Q: The target is a SHOCT domain-containing protein from Sphingobacteriaceae.

Target sequence: MDRILFPRSNFDDLRNCPIDKLEEDISRTSIRLKLQGNLATDHDRERYKQELDKLSVFKYISQLRKGKLSYEDFNQKVELTS

Starting antibody Fv, with heavy and light chains each numbered sequentially: VH: QVQLVQSGAEVKKPGSSVKVSCKASGGNFRRLSISWVRQAPGQGLEWMGWIFPGYGKANYAQKFQGRVIITADESSNTAYMELNSLKSEDTAVYYCAKELSEYVDGIIIQGTIAFDIWGQGTMVTVSS VL: DIVLTQTPLSLPVSLGDQASISCRSSQSLLLSIDNTFLHWYLQKPGQSPKLLIYKVSNRLSGVPDRFSGSGSGTDFTLKISRVEAEDLGVYFCSQGVFGNEITFGAGTKLELK

The two are predicted to dock like this:
């Protein structure tokens, strides 16, 4: 499985933001994904996949900040891009 | 620990409707995602739809769109599934089930689409 | 809809045997790392289904470690290293790859020879 591509600037922002903001973003994004309706088109499914990947990275960053995920393990899941 | 208790068995005539209840206890009802799944005798499982009571949102499987109505009453912590225009092929055990929430360091994450807590089932028999 | 095909439909075993159950998806369930929504349930006669494994390989708390799940893409496997009497029943796989339109396999009956 290829790593999730994620912008380094966004990673830096999320590493440094108040943790409560990141946790709220995770919760709201998971709810938004759950509430999506019929995903009939390839476009809708691709957008769903992109949002799911973003949620995964938010979760990994939260675990990284809390010391529950190492940088080595994070890098096996996520590729930070310039 | 969440528990789901369903209403009792029903015998119905073709063309009628049935409304099955699912009372939740031991959790925060607003944060649950409740699905309805049925199983015809000797058959596999068939997902019908879900409700997220805290957001008043229900979503239905395409097969049941227009025939099923899934609702929730927060004051009684009860979800309902109503199936209309019953036919003999609707004879089945109807289950409610709670979606498993992933837990990430104090944050409850929705969307696993796995069902970790099930009601006991409600047999609905449709016969003339 | 995504069709899940389980093989075999019936799996006769002796207690202590290793058992292997296959679930094949009509479409790839590969969304991203850690996000494959393929799950396994056991249903014993007269009971509701019970979740065993979620997201391919994650055992639910209280599920014995003799159960393991593996696979990716379209091909998934549930293994039981040493079948015990309490493991008999019907096993179902399920998927929810786009968060809706959930489907189940037809089931594999694990039964004594």
């Amino acid at each position: 499985m290829d790593r999730i591509l994620f912008p380094r600037s966004n990673f830096d922002d999320l590493r440094n933001c108040p943790i409560d903001k990141l946790e709220e973003d995770i919760s709201r994004t998971s709810i938004r994904l759950k509430l999506q309706g019929n995903l009939a088109t390839d476009h809708d499914r691709e957008r769903y996949k992109q949002e799911l990947d973003k949620l995964s990275v938010f979760k990994y960053i939260s675990q990284l900040r809390k010391g529950k995920l190492s940088y080595e393990d994070f890098n096996q899941k996520v590729e930070l891009t310039s | 620990q969440v528990q789901l208790v369903q209403s009792g068995a029903e015998v119905k005539k073709p063309g009628s409707s049935v409304k099955v209840s699912c009372k939740a206890s031991g959790g925060n009802f607003r944060r649950l995602s409740i699905s309805w799944v049925r199983q015809a005798p000797g058959q596999g499982l068939e997902w019908m739809g879900w409700i997220f009571p805290g957001y008043g949102k229900a979503n239905y499987a395409q097969k049941f769109q227009g025939r099923v109505i899934i609702t929730a009453d927060e004051s009684s912590n009860t979800a309902y599934m109503e199936l209309n225009s019953l036919k003999s092929e609707d004879t089945a055990v109807y289950y409610c089930a709670k979606e498993l929430s992933e837990y990430v360091d104090g944050i409850i994450i929705q969307g696993t689409i796995a069902f970790d807590i099930w009601g006991q089932g409600t047999m609905v028999t449709v016969s003339s | 809809d995504i069709v899940l095909t389980q093989t075999p439909l019936s799996l006769p075993v002796s207690l202590g045997d290793q058992a292997s159950i296959s679930c094949r998806s009509s479409q790839s369930l590969l969304l991203s790392i850690d996000n494959t929504f393929l799950h396994w349930y056991l249903q014993k006669p007269g009971q509701s289904p019970k979740l065993l494994i979620y997201k391919v390989s994650n055992r639910l708390s209280g599920v014995p470690d003799r159960f393991s799940g593996s696979g990716s893409g379209t091909d998934f496997t549930l293994k039981i290293s040493r079948v015990e009497a309490e493991d008999l029943g019907v096993y179902f796989c399920s998927q929810g790859v786009f968060g809706n339109e959930i489907t189940f396999g037809a089931g594999t009956k694990l039964e004594l020879k």

A: All structures and binding changes here come from a computational model, not from measurement.

Q: What does heavy Lys57Asn/Glu99Pro do?

A: It is predicted to impair binding. In CDR-H2, Asn57 only grazes target Leu35, which lysine lay against. In CDR-H3, proline cannot replace Glu99's salt bridge to target Lys34, and heavy Ser33 loses its hydrogen bond to that lysine. Either edit could be responsible.

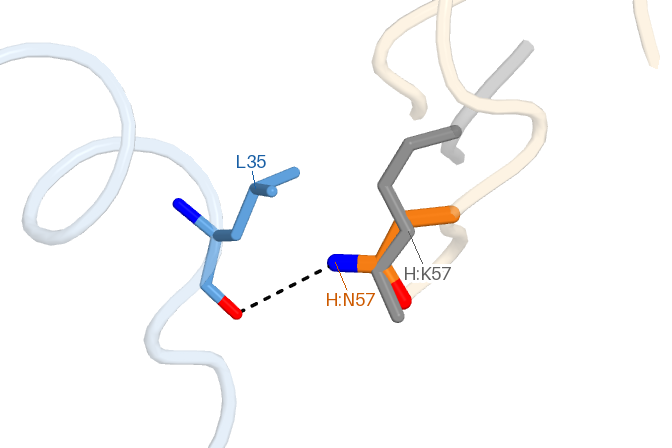
Heavy Lys57Asn near target Leu35, with the old side chain gray, the new one orange and target residues blue. Only one of the repeated predictions is pictured each time, with dashes for its possible hydrogen bonds; the text follows the consensus of the predictions, so the two can differ.

Q: How does heavy Tyr55Leu/Val104Ile fare?

A: The pair is predicted to impair binding. In CDR-H2, Tyr55 covers target Ile31 and Leu35, whereas leucine reaches only Leu35, and nearby heavy Phe52 loses contacts too. In CDR-H3, position 104 shifts from target Gln63 to Lys59. Thinner hydrophobic coverage may be the cost, though the edits are not separated.

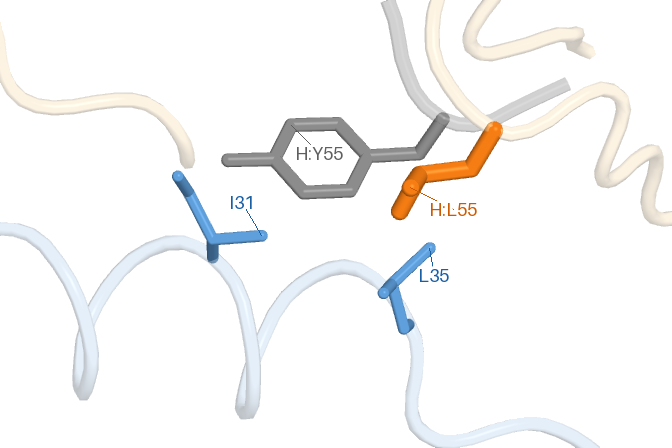
Heavy Tyr55Leu beside target Ile31 and Leu35.

Q: And heavy Tyr55His alone?

A: Predicted binding is essentially unchanged. Histidine keeps tyrosine's contacts with target Ile31 and Leu35, suggesting that another flat ring can serve here. The starting sequence remains the working design.

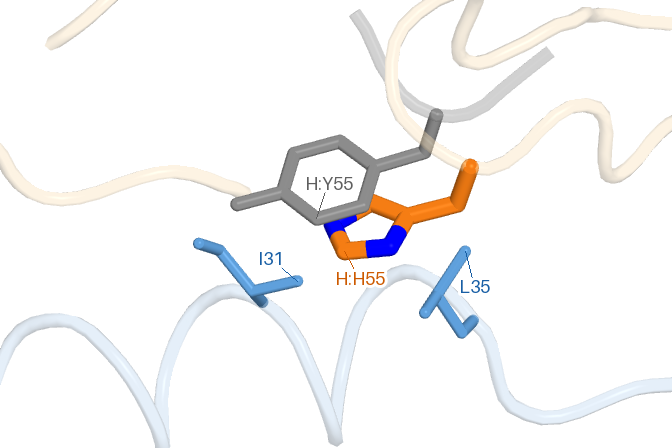
Heavy Tyr55His with target Ile31 and Leu35.

Q: What happens with heavy Gly111Thr, in CDR-H3?

A: This is predicted to improve binding, and it becomes the working design. Glycine makes no lasting contact, while threonine rests against target Ser30, probably filling unused space and steadying the loop. Heavy Asn59 and Asp105 gain hydrogen bonds to the target's Lys34 backbone and Ser62, respectively, although a few other contacts drop away.

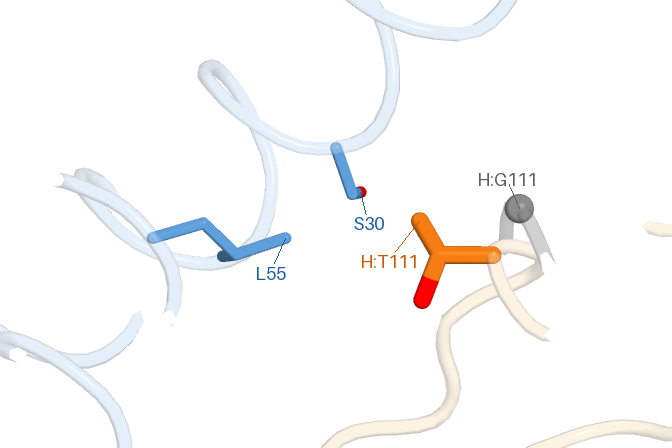
Heavy Gly111Thr near target Ser30 and Leu55.

Q: What about heavy Ile109Leu with light Ile33Leu?

A: Together they are predicted to impair binding severely. Light Leu33, in CDR-L1, still meets target Met1 and Lys77, but heavy Leu109 pulls back from target Ile26 and Ser30. Heavy Glu102's salt bridge to target Lys59 and heavy Thr111's contact with Ser30 also vanish. Isoleucine's branching may help shape CDR-H3, but the light edit could contribute.

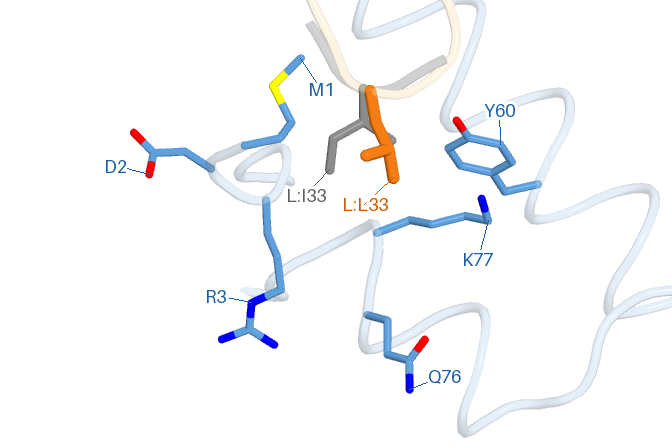
Light Ile33Leu among target residues including Met1, Tyr60 and Lys77.

Q: What does light Asn35Met do in CDR-L1?

A: The swap is predicted to impair binding. Both residues touch target Leu52, but only asparagine hydrogen-bonds to target Ser56. Methionine's greasy side chain seems a poor substitute for that polar partner.

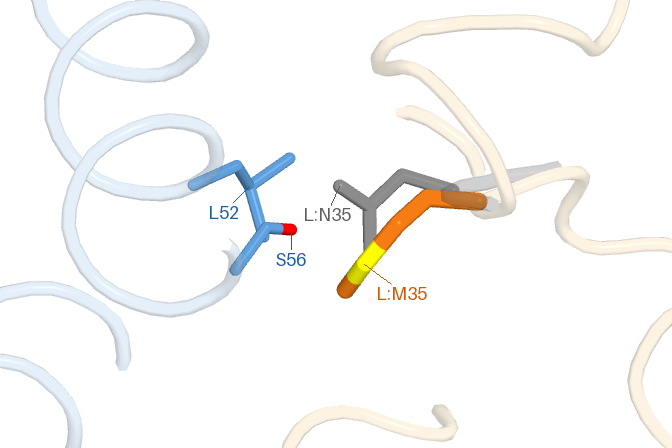
Light Asn35Met next to target Leu52 and Ser56.

Q: How does heavy Ile107Val with light Phe98Tyr compare?

A: This variant is predicted to improve binding, and both edits join the working design. In CDR-H3, the smaller valine keeps target Glu23 and Ile26 and adds Ser27, perhaps by sitting closer to the helix. In CDR-L3, tyrosine keeps phenylalanine's contacts with target Leu39 and Arg45. The gain comes despite lost backbone hydrogen bonds elsewhere, and neither edit can be credited alone.

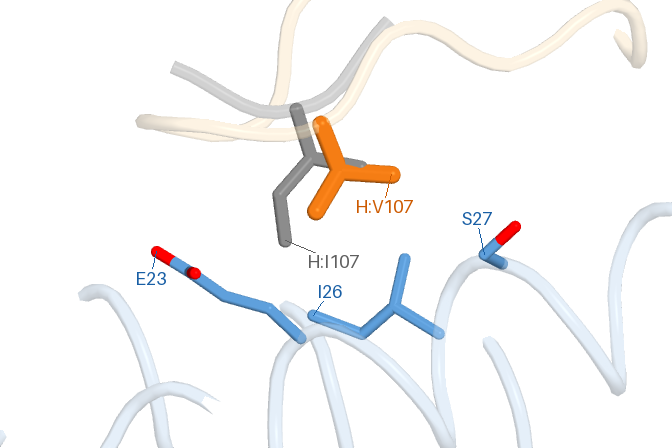
Heavy Ile107Val with target Glu23, Ile26 and Ser27.

Q: What follows from heavy Glu102Lys?

A: It is predicted to impair binding sharply. This CDR-H3 glutamate forms a salt bridge with target Lys59, whereas lysine finds no stable partner. The reversal probably turns attraction into repulsion, especially with light Lys55 already near the same target lysine.

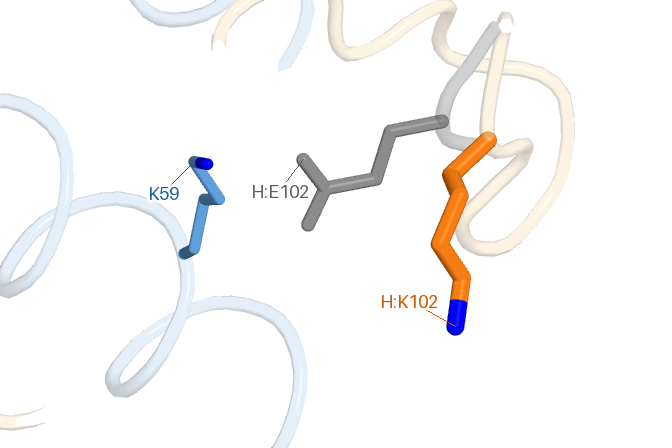
Heavy Glu102Lys and target Lys59.

Q: And light Ile33Val/Tyr98Asn?

A: These edits are predicted to impair binding. Val33 retains target Met1 and Lys77 and adds Ile4, but Asn98 merely brushes target Leu39, Arg45 and Tyr48. Losing the broad ring that lay against Leu39 and Arg45 is the likelier cause, though that is an inference.

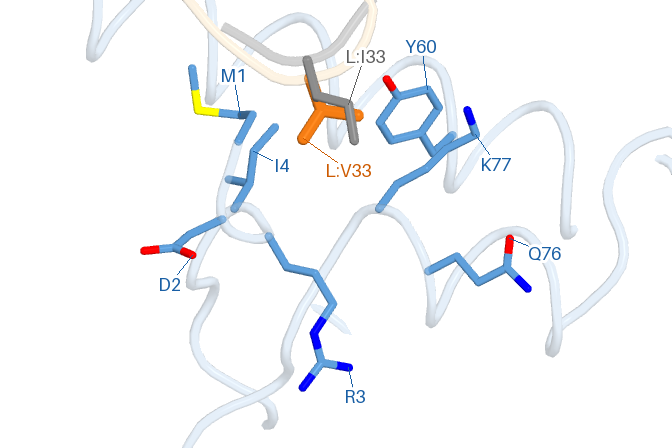
Light Ile33Val among target residues including Met1, Ile4 and Lys77.

Q: What does heavy Thr111Phe bring?

A: Phenylalanine is predicted to impair binding. In the working design, threonine nestles against target Ser30 and Leu55. The ring instead reaches target Leu33, Lys34, Tyr48 and Leu52, while heavy Glu102 loses its salt bridge and heavy Asp105 its hydrogen bond to target Ser62. The extra bulk appears to displace the loop, outweighing the new contacts.

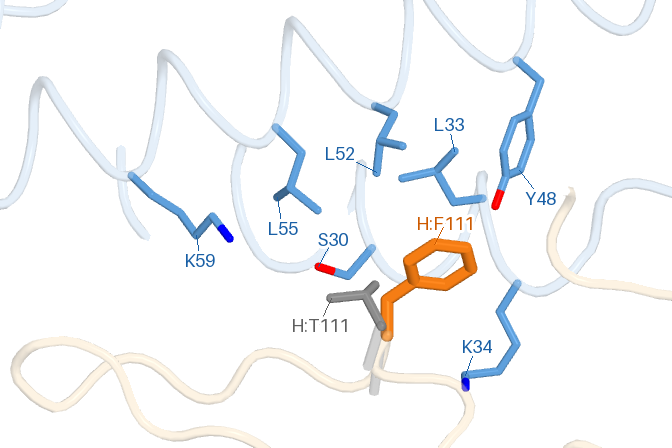
Heavy Thr111Phe amid target residues including Ser30, Leu33, Lys34, Tyr48, Leu52 and Leu55.

Q: Back in CDR-H2, what about heavy Phe52Gln?

A: That edit is predicted to impair binding. Glutamine still touches target Lys34, though heavy Ile109 loses target Ile26. The contacts explain little, but a polar amide may suit lysine's hydrocarbon stem less well than a ring does.

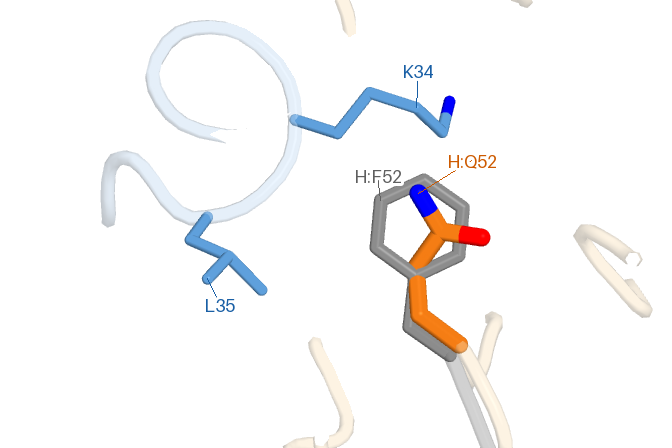
Heavy Phe52Gln by target Lys34 and Leu35.

Q: And heavy Phe52Leu?

A: Predicted binding stays about level. Leucine keeps target Lys34 and adds Leu35, while heavy Tyr55 and Lys57 give up interactions with Leu35. The position seems to need hydrophobic character more than a ring. The working design keeps phenylalanine.

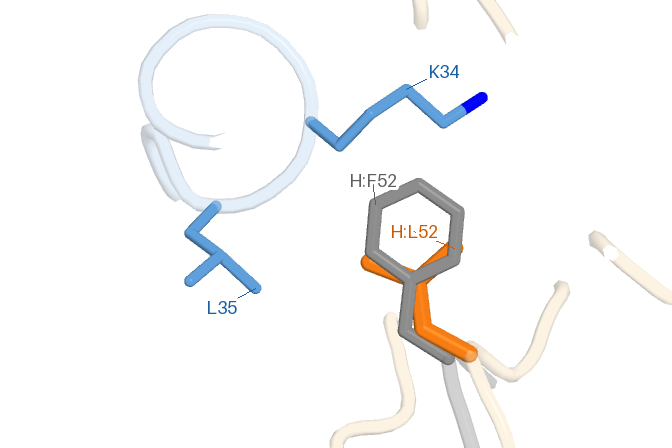
Heavy Phe52Leu by target Lys34 and Leu35.

Q: How does heavy Val104Glu do?

A: It is predicted to impair binding. Valine leans on target Lys59; glutamate does too, adding Ile26 and a hydrogen bond to Ser62, but no salt bridge. Heavy Thr111 loses target Ser30, and heavy Lys57 its hydrogen bond to the target's Leu35 backbone. Those losses, or partly burying an unpaired charge, may outweigh the gains.

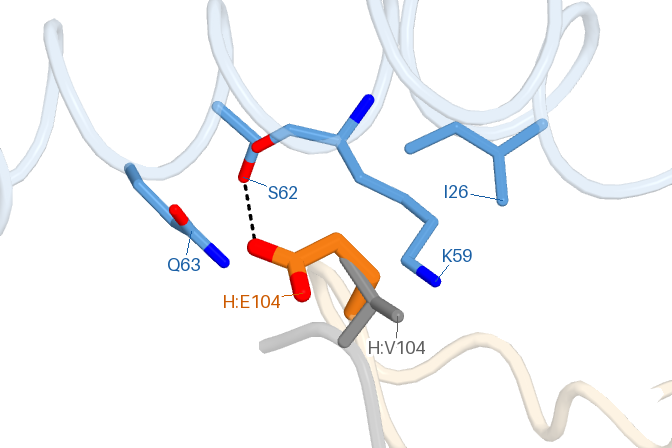
Heavy Val104Glu with target Ile26, Lys59, Ser62 and Gln63.

Q: What about heavy Gln110Leu, also in CDR-H3?

A: The change is predicted to impair binding. Glutamine only skims target Lys34, while leucine sits against it and makes a backbone hydrogen bond to target Ser30. However, heavy Thr111 again loses Ser30, heavy Lys57 loses its hydrogen bond, and light Leu31 leaves target Lys49. The local gain may come at the expense of the wider fit.

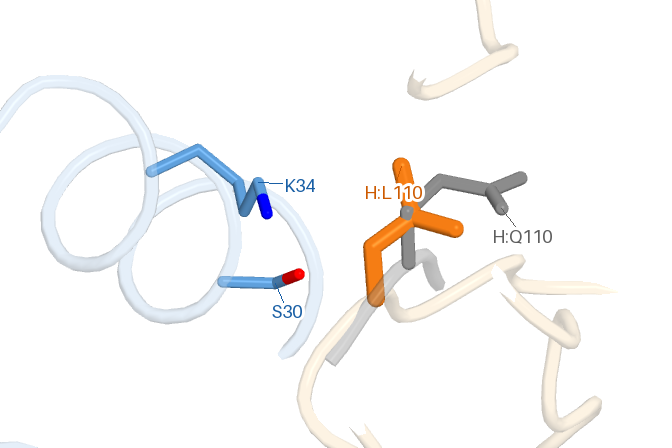
Heavy Gln110Leu near target Ser30 and Lys34.

Q: What happens with heavy Thr111Gly and light Phe37Gly?

A: They are predicted to impair binding greatly, and no reliable bound arrangement emerges. The edits remove the side chains that met target Ser30 and Leu55 (heavy Thr111) and Leu52 (light Phe37, in CDR-L1). The starting design binds in the model with heavy Gly111, which hints that the ring matters, but its loss is not tested alone.

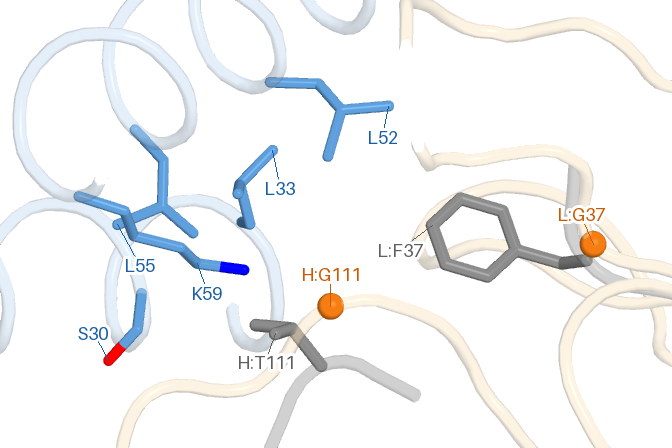
Heavy Thr111Gly and light Phe37Gly laid onto the working design's pose, near target residues including Ser30, Leu52 and Leu55.

Q: And heavy Val104Arg/Gly106Arg?

A: This pair is predicted to impair binding drastically, leaving the complex too uncertain to read new contacts from. Before, Val104 touched target Lys59 and Gly106 lay at the fringe of target Glu23. The arginines could crowd the loop, repel the target's nearby lysines, or both.

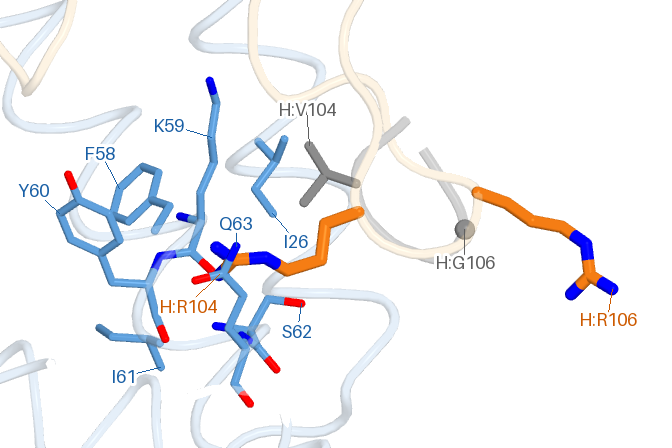
Heavy Val104Arg/Gly106Arg laid onto the working design's pose, near target residues including Ile26, Lys59, Ser62 and Gln63.

Q: Which design comes out best overall?

A: The one carrying heavy Ile107Val/Gly111Thr and light Phe98Tyr. It is predicted to bind far better than the start, with a confidently modelled interface.

Final sequence: VH: QVQLVQSGAEVKKPGSSVKVSCKASGGNFRRLSISWVRQAPGQGLEWMGWIFPGYGKANYAQKFQGRVIITADESSNTAYMELNSLKSEDTAVYYCAKELSEYVDGVIIQTTIAFDIWGQGTMVTVSS VL: DIVLTQTPLSLPVSLGDQASISCRSSQSLLLSIDNTFLHWYLQKPGQSPKLLIYKVSNRLSGVPDRFSGSGSGTDFTLKISRVEAEDLGVYFCSQGVYGNEITFGAGTKLELK

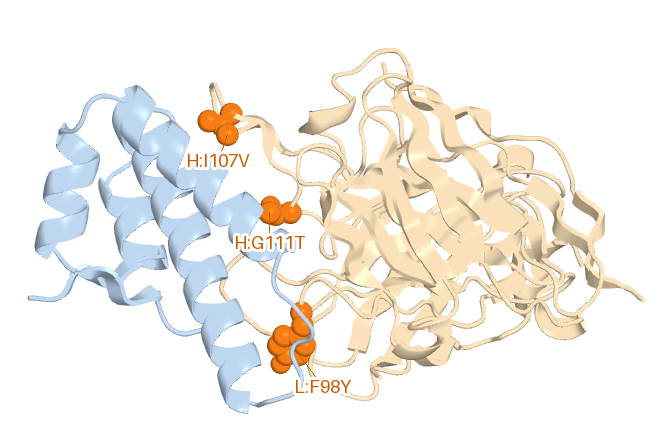
The final complex, with the target pale blue, the binder pale orange and side chains that differ from the start as orange spheres.

Q: What does this target want from a binder?

A: The predictions favor acidic side chains facing its lysines. The clearest case is heavy Glu102 at target Lys59. Heavy Glu99, heavy Asp105 and light Asp34 likewise pair with target Lys34, Lys68 and Lys77. Light Asn35 supplies a useful hydrogen bond to target Ser56.

They also favor compact, beta-branched residues in CDR-H3, along the target's surface from Glu23 to Ser30 and at Leu55: heavy Val107, Ile109 and Thr111, although only position 111 is tested alone. Around target Ile31, Lys34 and Leu35, heavy 52 suits phenylalanine or leucine, and heavy 55 tyrosine or histidine. Paired edits suggest keeping rings at light 37, against target Leu52, and light 98, against target Leu39 and Arg45.

The predictions argue against positive charge near target Lys59, glutamate at heavy 104, glutamine at heavy 52, and either glycine or a bulky ring at heavy 111. Extra contacts at one position, as with heavy Leu110, are not enough when the surrounding interface loosens.